# Side-chain changes in an antibody Fv against an AraC/XylS-type helix-turn-helix protein

The target was an HTH AraC/XylS-type domain-containing protein from Nylescharonvirus, possibly a single domain of it.

Target sequence: MARHPEYDHDFILNVSIQNISKGKSGLEFYKDAGFYSYRSFQQYLRRKGTSLRKIKKSLKGENNGVNRK

Starting Fv: VH: QVQLQESGPGLVKPSETLSLTCTVSGGSITNLIYAWTWIRQSPGKGLEWIGHIYYSGSTNYNPSLKSRLTISIDTSKTQFSLKLSSVTAADTAIYYCVRGVAYLYFDIWGQGTMVTVSS VL: DIQMTQSPSSLSASVGDRVTITCQASQDVRDNLNWYQQKPGKAPKLLIYDANKLQTGVPSRFSGSGSGTDFTFTISSLQPEDIATYFCQHGYRSPPAFGGGTKVEIK

This is the structural model for those sequences.
């Protein structure tokens, strides 16, 4: 079992955005997103057509409010 | 400057379908973290999250409304829409279209449109 | 679902007063707690996100604190333009939910 079955994609995205916004790496929060291993977390995101890098890039977009200086 | 504007009929008969459109201007709707959201406000229930749609077409709905609810996105028109079927007086509210960062927080709101379900 | 209990439901204060509003979540929401201002006839406006971070353009007299289940919103010196209803909202799990609001009036 690669992840907690109660955590849907919307929750996993929510947790990822929250932690990336605080400067945390996927290694620091993959368990909070409901994954047993960091690798299974990365594979899940890949199957959904995204990645932690893409999410971080989206947070740096013009209207995201991620640009901290 | 991203702006959101609601449009649609302000009066809907009981048992019919409430249908609203939100037009997004002044920015792109393609960012994967933005959830294009409907929120309503009534004296009885206050502010209530209805649901949202991402650019990808992925949706999430409030369980209380899910059986009657469809949210859609038309990327060529930069619009997203709400359909709520079988309405009753309990659905009378001000409806806001809203940009969310997922469902974490809601940073851009339309002006709101009043929808009255008249018995 | 997670309920938000906000208190007081209304308050009246003088210009210059320190105003404090509290919000309690029925379950731990970490710091996924936000505050909104709604002036009469207008849409809500985000003031504070992630418990204590000011949104761009929001005056520094507004602040938030707390984590877990207990949160506080403060106006350090109430101004006439702060007449509004203030709402808390958690974004921890679906569905996100709002508090019942606190109407702030000038005495």

The site was mostly helical, spanning target residues Tyr7 to Gln18 and a second stretch around Lys54 to Leu59. It offered polar partners in Asp10, Asn14 and Gln18, and hydrophobic surface in Phe11, Leu13 and Ile17.

Numbering is sequential along each chain; antibody residues carry VH or VL, and unprefixed residues belong to the target. Each round began from the best design so far, the template. All structures and outcomes were computed, and none was tested experimentally.

## Round 1: VH Leu32Ala and VH Tyr103Leu

VH Leu32Ala with VH Tyr103Leu came out ahead in the prediction, and both entered the template. VH Leu103 kept the tyrosine's packing against Asp10 and its backbone hydrogen bond to Asn14, but no longer packed against Asn14. VH Ala32 gave up contact with Lys54 and only grazed Leu13 and Thr50.

Elsewhere, VH Ile33 reached Ile55, VH Tyr54 met His9 and VH Asn60 bonded to Asp8, while losses included the salt bridge from VL Asp31 to Lys22. The smaller side chains may together have let neighbouring residues settle closer.

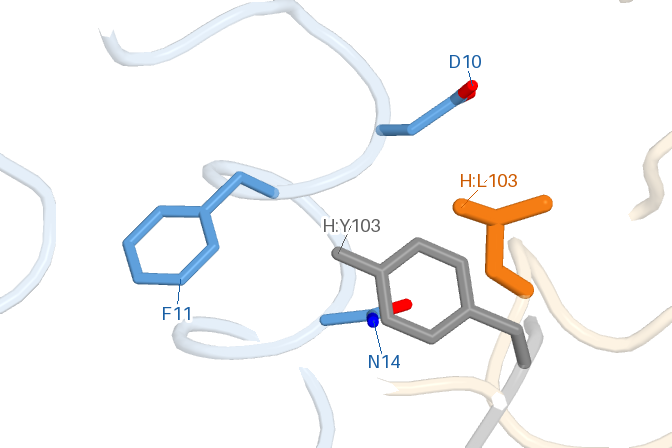
VH Tyr103Leu beside Asp10, Phe11 and Asn14, with the old side chain gray, the new one orange and target residues blue. Only one of the repeated predictions is pictured each time, with dashes for its possible hydrogen bonds; the text goes by what most predictions agree on, which may be fewer bonds.

## Round 2: VH Tyr54Gln and VL Gly91Asn

The design carrying VH Tyr54Gln and VL Gly91Asn ranked far lower. VH Tyr54 had lain against His9 and Leu13 while hydrogen bonding to Asp10; glutamine, flexible and without a ring, merely brushed them. VL Asn91 preserved the backbone bond to Asn14, but the pose shifted and VL Arg93 left Phe11. Loss of the ring's packing surface plausibly contributed.

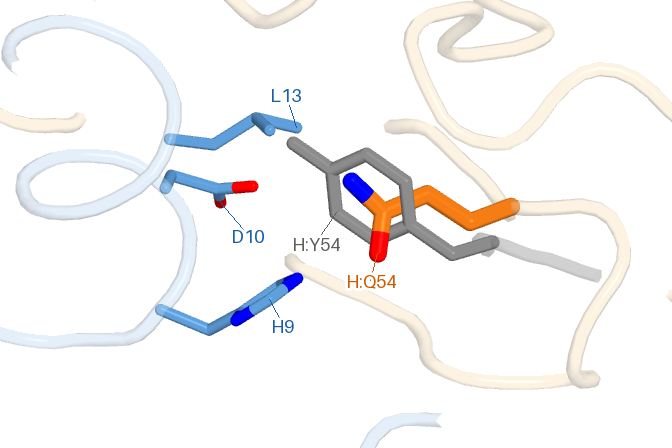
VH Tyr54Gln with His9, Asp10 and Leu13.

## Round 3: VH Tyr54Lys and VH Arg99Ala

Together, VH Tyr54Lys and VH Arg99Ala were predicted to impair binding severely. The Fv could not be placed reliably, leaving no new contacts to interpret. VH Arg99 had made no steady target contact, although it may have supported CDR-H3, so the damage cannot be assigned to the missing tyrosine alone.

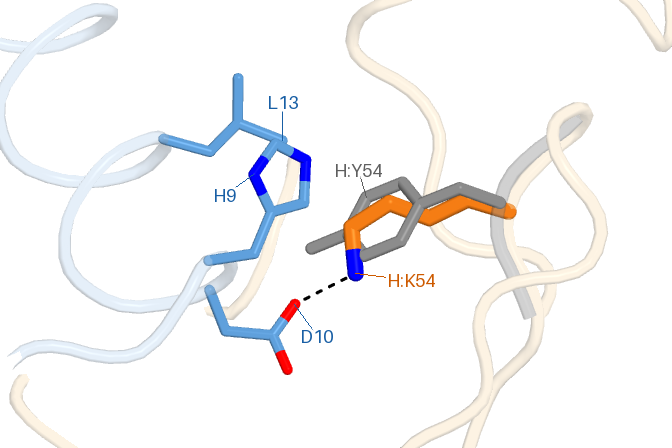
VH Tyr54Lys with His9, Asp10 and Leu13.

## Round 4: VH Ser58Tyr and VL Ser94His

VH Ser58Tyr and VL Ser94His left the ranking about level and were not kept. VH Tyr58 packed against His9, which the serine had only skimmed, while VL His94 stayed at the margin near Asp8. The extra aromatic contact brought no evident net benefit.

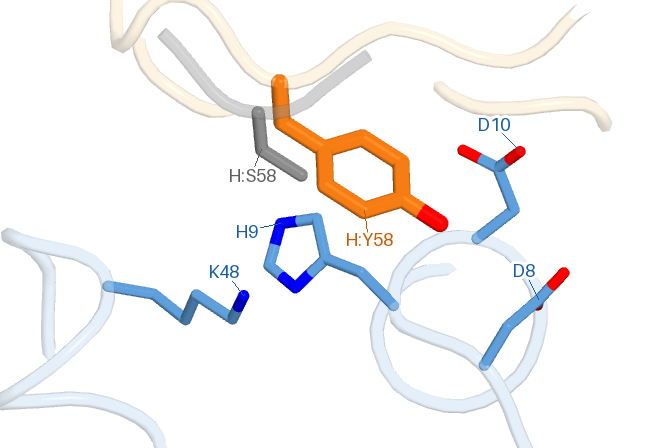
VH Ser58Tyr with Asp8, His9, Asp10 and Lys48.

## Round 5: VH Tyr54Phe and VH Leu104Phe

With VH Tyr54Phe and VH Leu104Phe, the design came out far behind in the prediction. It adopted a different pose, in which VH Phe54 rested against Asp10 with no hydroxyl to bond to it. VH Leu104 had fitted against Asn14, Ile17 and Gln18, whereas the bulkier phenylalanine met Phe11. The lost hydrogen bond, the added bulk or both could have displaced the Fv.

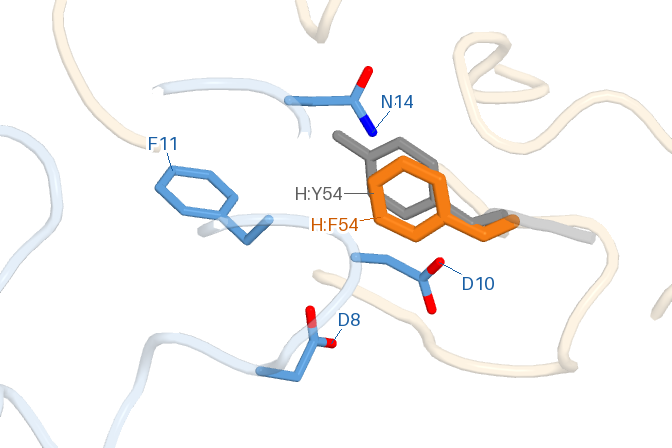
VH Tyr54Phe with Asp8, Asp10, Phe11 and Asn14, the old binder laid onto the new pose.

## Round 6: VH Ile33Lys and VL Asn32Phe

Combining VH Ile33Lys with VL Asn32Phe gave a design that ranked much lower. No dependable binding mode emerged. VH Ile33 had occupied a largely hydrophobic patch of Ile17, Ile55, Ser58 and Leu59, where burying a charge would probably be costly. VL Asn32 had hydrogen bonded to Gln18, which a phenylalanine side chain cannot do.

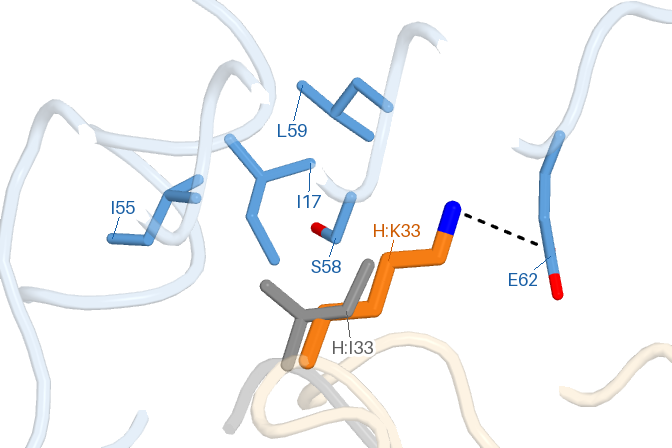
VH Ile33Lys with Ile17, Ile55, Ser58, Leu59 and Glu62.

## Round 7: VH Tyr54Asp and VH Ala102Val

VH Tyr54Asp plus VH Ala102Val was predicted to impair binding. In a shifted pose, VH Val102 added Asp10 and Ile17 to the alanine's contact with Leu13. VH Asp54, however, scarcely reached His9 and lost the tyrosine's hold on Asp10 and Leu13. A short acid probably suited the neighbourhood of Asp10 poorly, and the new packing did not compensate.

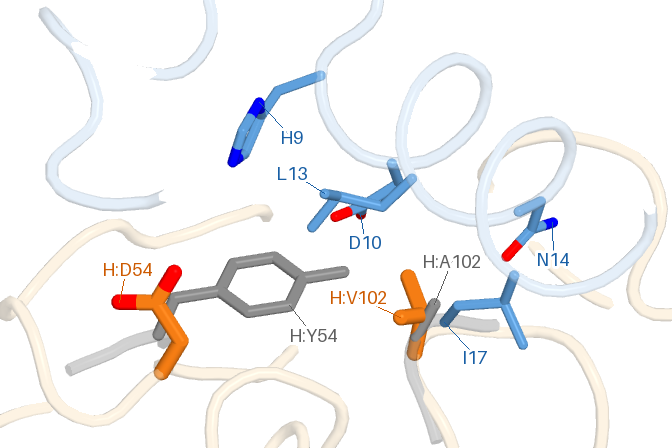
VH Ala102Val and VH Tyr54Asp with His9, Asp10, Leu13, Asn14 and Ile17.

## Round 8: VH Tyr54Trp and VL Ser94Tyr

The pairing of VH Tyr54Trp and VL Ser94Tyr ranked lower. Tryptophan reproduced the packing against His9 and Leu13 and the hydrogen bond to Asp10, and VL Tyr94 remained as peripheral to Asp8 and Asp10 as the serine. The contacts did not explain this result.

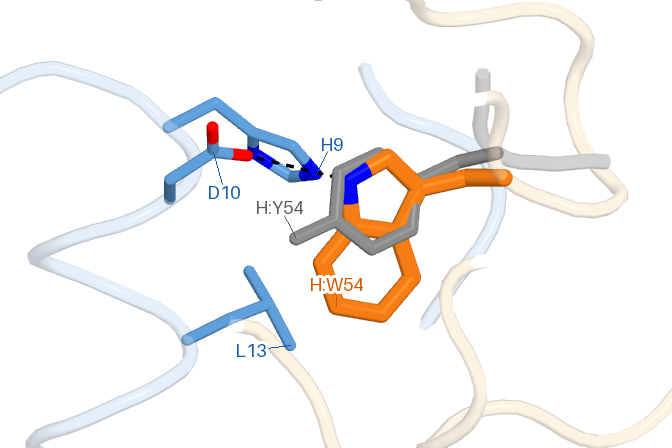
VH Tyr54Trp with His9, Asp10 and Leu13.

## Round 9: VH Tyr55His and VH Leu103Tyr

VH Tyr55His and the reversion VH Leu103Tyr came out far behind in the prediction. Neither residue at VH position 55 touched the target steadily. VH Tyr103 packed against Asp10 and Asn14 but lacked the backbone bond to Asn14, and VH Asn60 lost Asp8 while VL Tyr92 lost Phe11. Alongside round 1, this suggested that leucine fitted better, though neither round isolated it and tyrosine had allowed that backbone bond in the starting design.

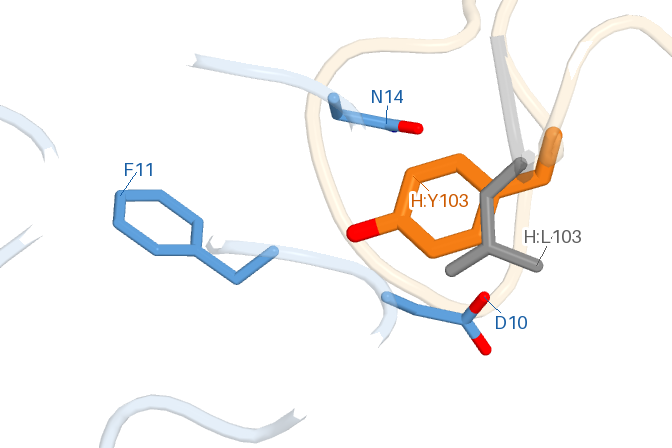
VH Leu103Tyr with Asp10, Phe11 and Asn14.

## Round 10: VH Tyr54Arg and VH Tyr105Glu

Introducing VH Tyr54Arg and VH Tyr105Glu was predicted to impair binding greatly. The arginine formed a salt bridge with Asp10 and retained Leu13, but lost His9. VH Tyr105 had lightly touched Glu62, which may have repelled the glutamate. The pose shifted, separating VH Ile33 from Ile55 and VH Val101 from Ile17, and breaking the backbone bond from VH Leu103 to Asn14.

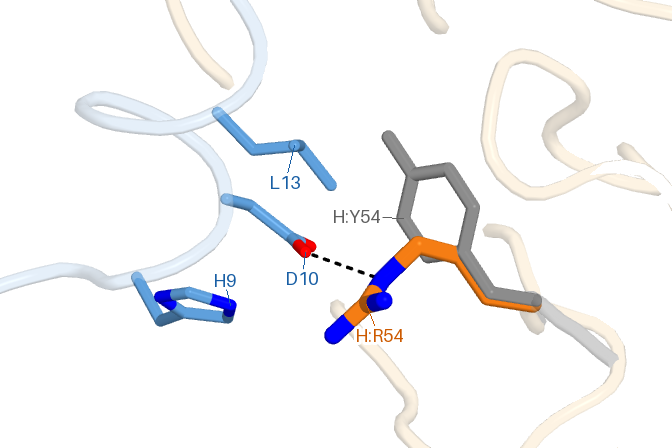
VH Tyr54Arg with His9, Asp10 and Leu13, the old binder laid onto the new pose.

## Round 11: VH Tyr54Arg and VH Ser56Glu

Paired with VH Ser56Glu, VH Tyr54Arg ranked lower than the template. Arginine again bridged to Asp10, now without packing against either His9 or Leu13. VH Glu56 found no steady partner, even though the serine had been near Lys48. Charge pairing seemed a poor substitute for the tyrosine's combination of ring and hydroxyl.

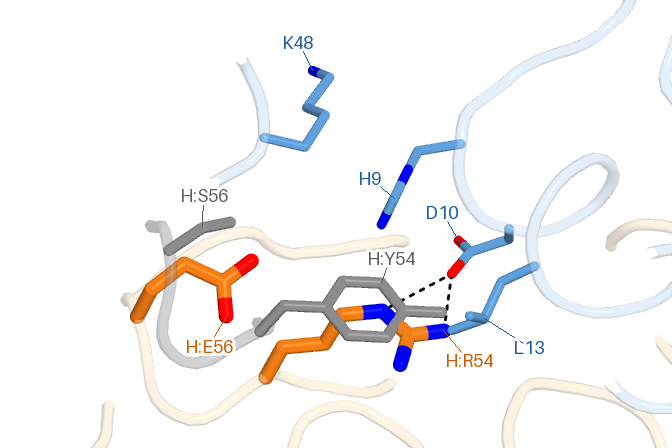
VH Tyr54Arg and VH Ser56Glu with His9, Asp10, Leu13 and Lys48.

## Round 12: VH Ser56Tyr and VL Arg93Phe

VH Ser56Tyr and VL Arg93Phe were predicted to improve binding, and both joined the template. Where the serine had only brushed Lys48, VH Tyr56 hydrogen bonded to His9 and lay against His9, Gly49 and Thr50. VL Phe93 kept the arginine's contact with Phe11, offering that ring an uncharged aromatic partner.

VH Ala32 also gained packing against Lys54 and Ile55 and a backbone bond to Ser58. The new tyrosine may have steadied the complex by spanning both stretches of the site, but its contribution could not be separated from the phenylalanine's.

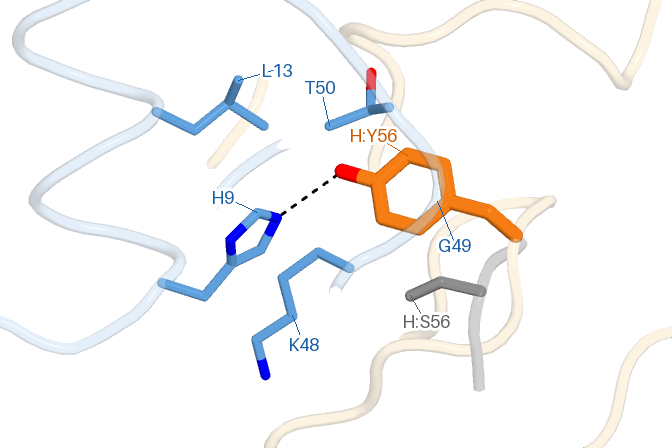
VH Ser56Tyr with His9, Leu13, Lys48, Gly49 and Thr50.

## Round 13: VH Gly26Ala and VL Asn32Asp

After VH Gly26Ala and VL Asn32Asp, the prediction was essentially unchanged, and the template stood. VH position 26 made no steady target contact with either residue. VL Asp32 kept the hydrogen bond to Gln18, consistent with either similarly sized side chain serving as an acceptor.

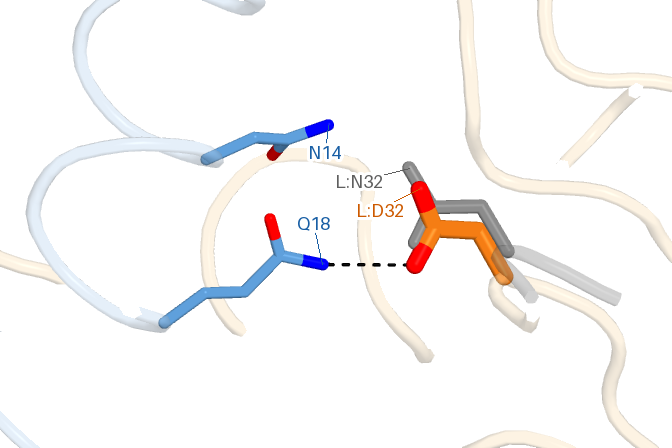
VL Asn32Asp with Asn14 and Gln18.

## Round 14: VH Leu103Asn and VL Tyr92Ile

The variant with VH Leu103Asn and VL Tyr92Ile came out behind in the prediction. VH Asn103 hydrogen bonded to Asp10 but surrendered the leucine's packing and backbone bond to Asn14. VL Ile92 only skimmed Phe11, against which the tyrosine had packed, and VL Asn32 lost its bond to Gln18. The new polar contact apparently did not repay these losses.

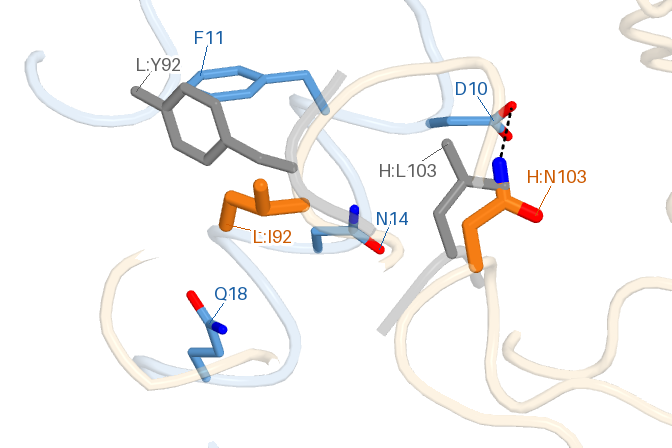
VH Leu103Asn and VL Tyr92Ile with Asp10, Phe11, Asn14 and Gln18.

## Round 15: VH Tyr56His and VL Ser94His

VH Tyr56His with VL Ser94His ranked far lower. VH His56 lay against Lys48 instead of His9, Gly49 and Thr50, while VL His94 met Tyr7. The pose shifted, and VH Ala32 lost Lys54 and Ile55. Because VL Ser94His had appeared tolerated in round 4, losing the tyrosine was the likelier cause, although that round used a different template and partner change.

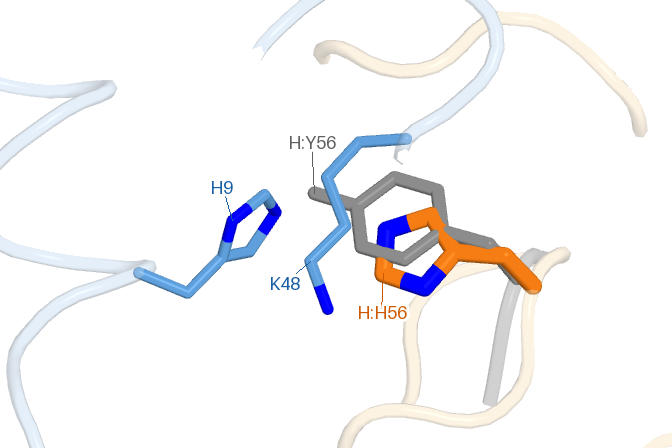
VH Tyr56His with His9 and Lys48, the old binder laid onto the new pose.

## The final design and what the target wants

The best design came from round 12. It carried VH Leu32Ala, VH Ser56Tyr, VH Tyr103Leu and VL Arg93Phe, ranked far higher than the start, and had a confidently predicted interface.

Final Fv: VH: QVQLQESGPGLVKPSETLSLTCTVSGGSITNAIYAWTWIRQSPGKGLEWIGHIYYYGSTNYNPSLKSRLTISIDTSKTQFSLKLSSVTAADTAIYYCVRGVALLYFDIWGQGTMVTVSS VL: DIQMTQSPSSLSASVGDRVTITCQASQDVRDNLNWYQQKPGKAPKLLIYDANKLQTGVPSRFSGSGSGTDFTFTISSLQPEDIATYFCQHGYFSPPAFGGGTKVEIK

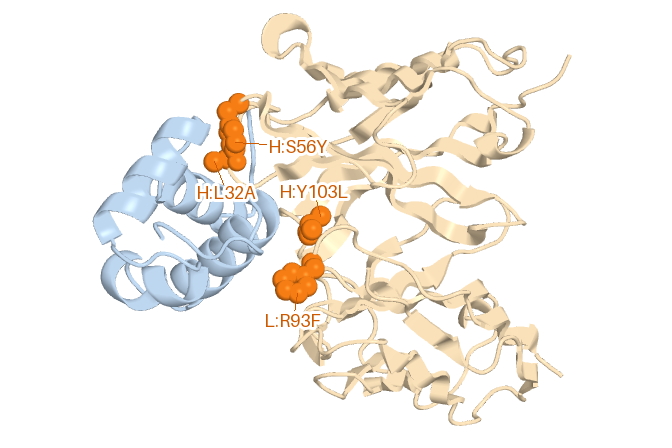
The final complex, with the target pale blue, the binder pale orange and side chains that differ from the start as orange spheres.

The predictions favored tyrosines at VH positions 54 and 56, the first covering His9 and Leu13 while bonding to Asp10, the second linking His9 to Gly49 and Thr50. The preferred design set aliphatic VH Ile33, VH Val101 and VH Leu104 around Ile17, with a small alanine at VH position 32, leucine at VH position 103, and aromatic rings at VL positions 92 and 93 against Phe11. Hydrogen bonds completed the interface: VH His52 and VH Asn60 to Asp10, the backbones of VH Leu103 and VL Gly91 to Asn14, and VL Asn32, for which aspartate also served, to Gln18.

Since changes came in pairs, preferences at single positions remain inferences. Within that limit, the predictions argued against replacing either interface tyrosine of CDR-H2, putting charge at VH position 33, enlarging the CDR-H3 leucines into aromatics, or trading established packing for an isolated salt bridge or hydrogen bond.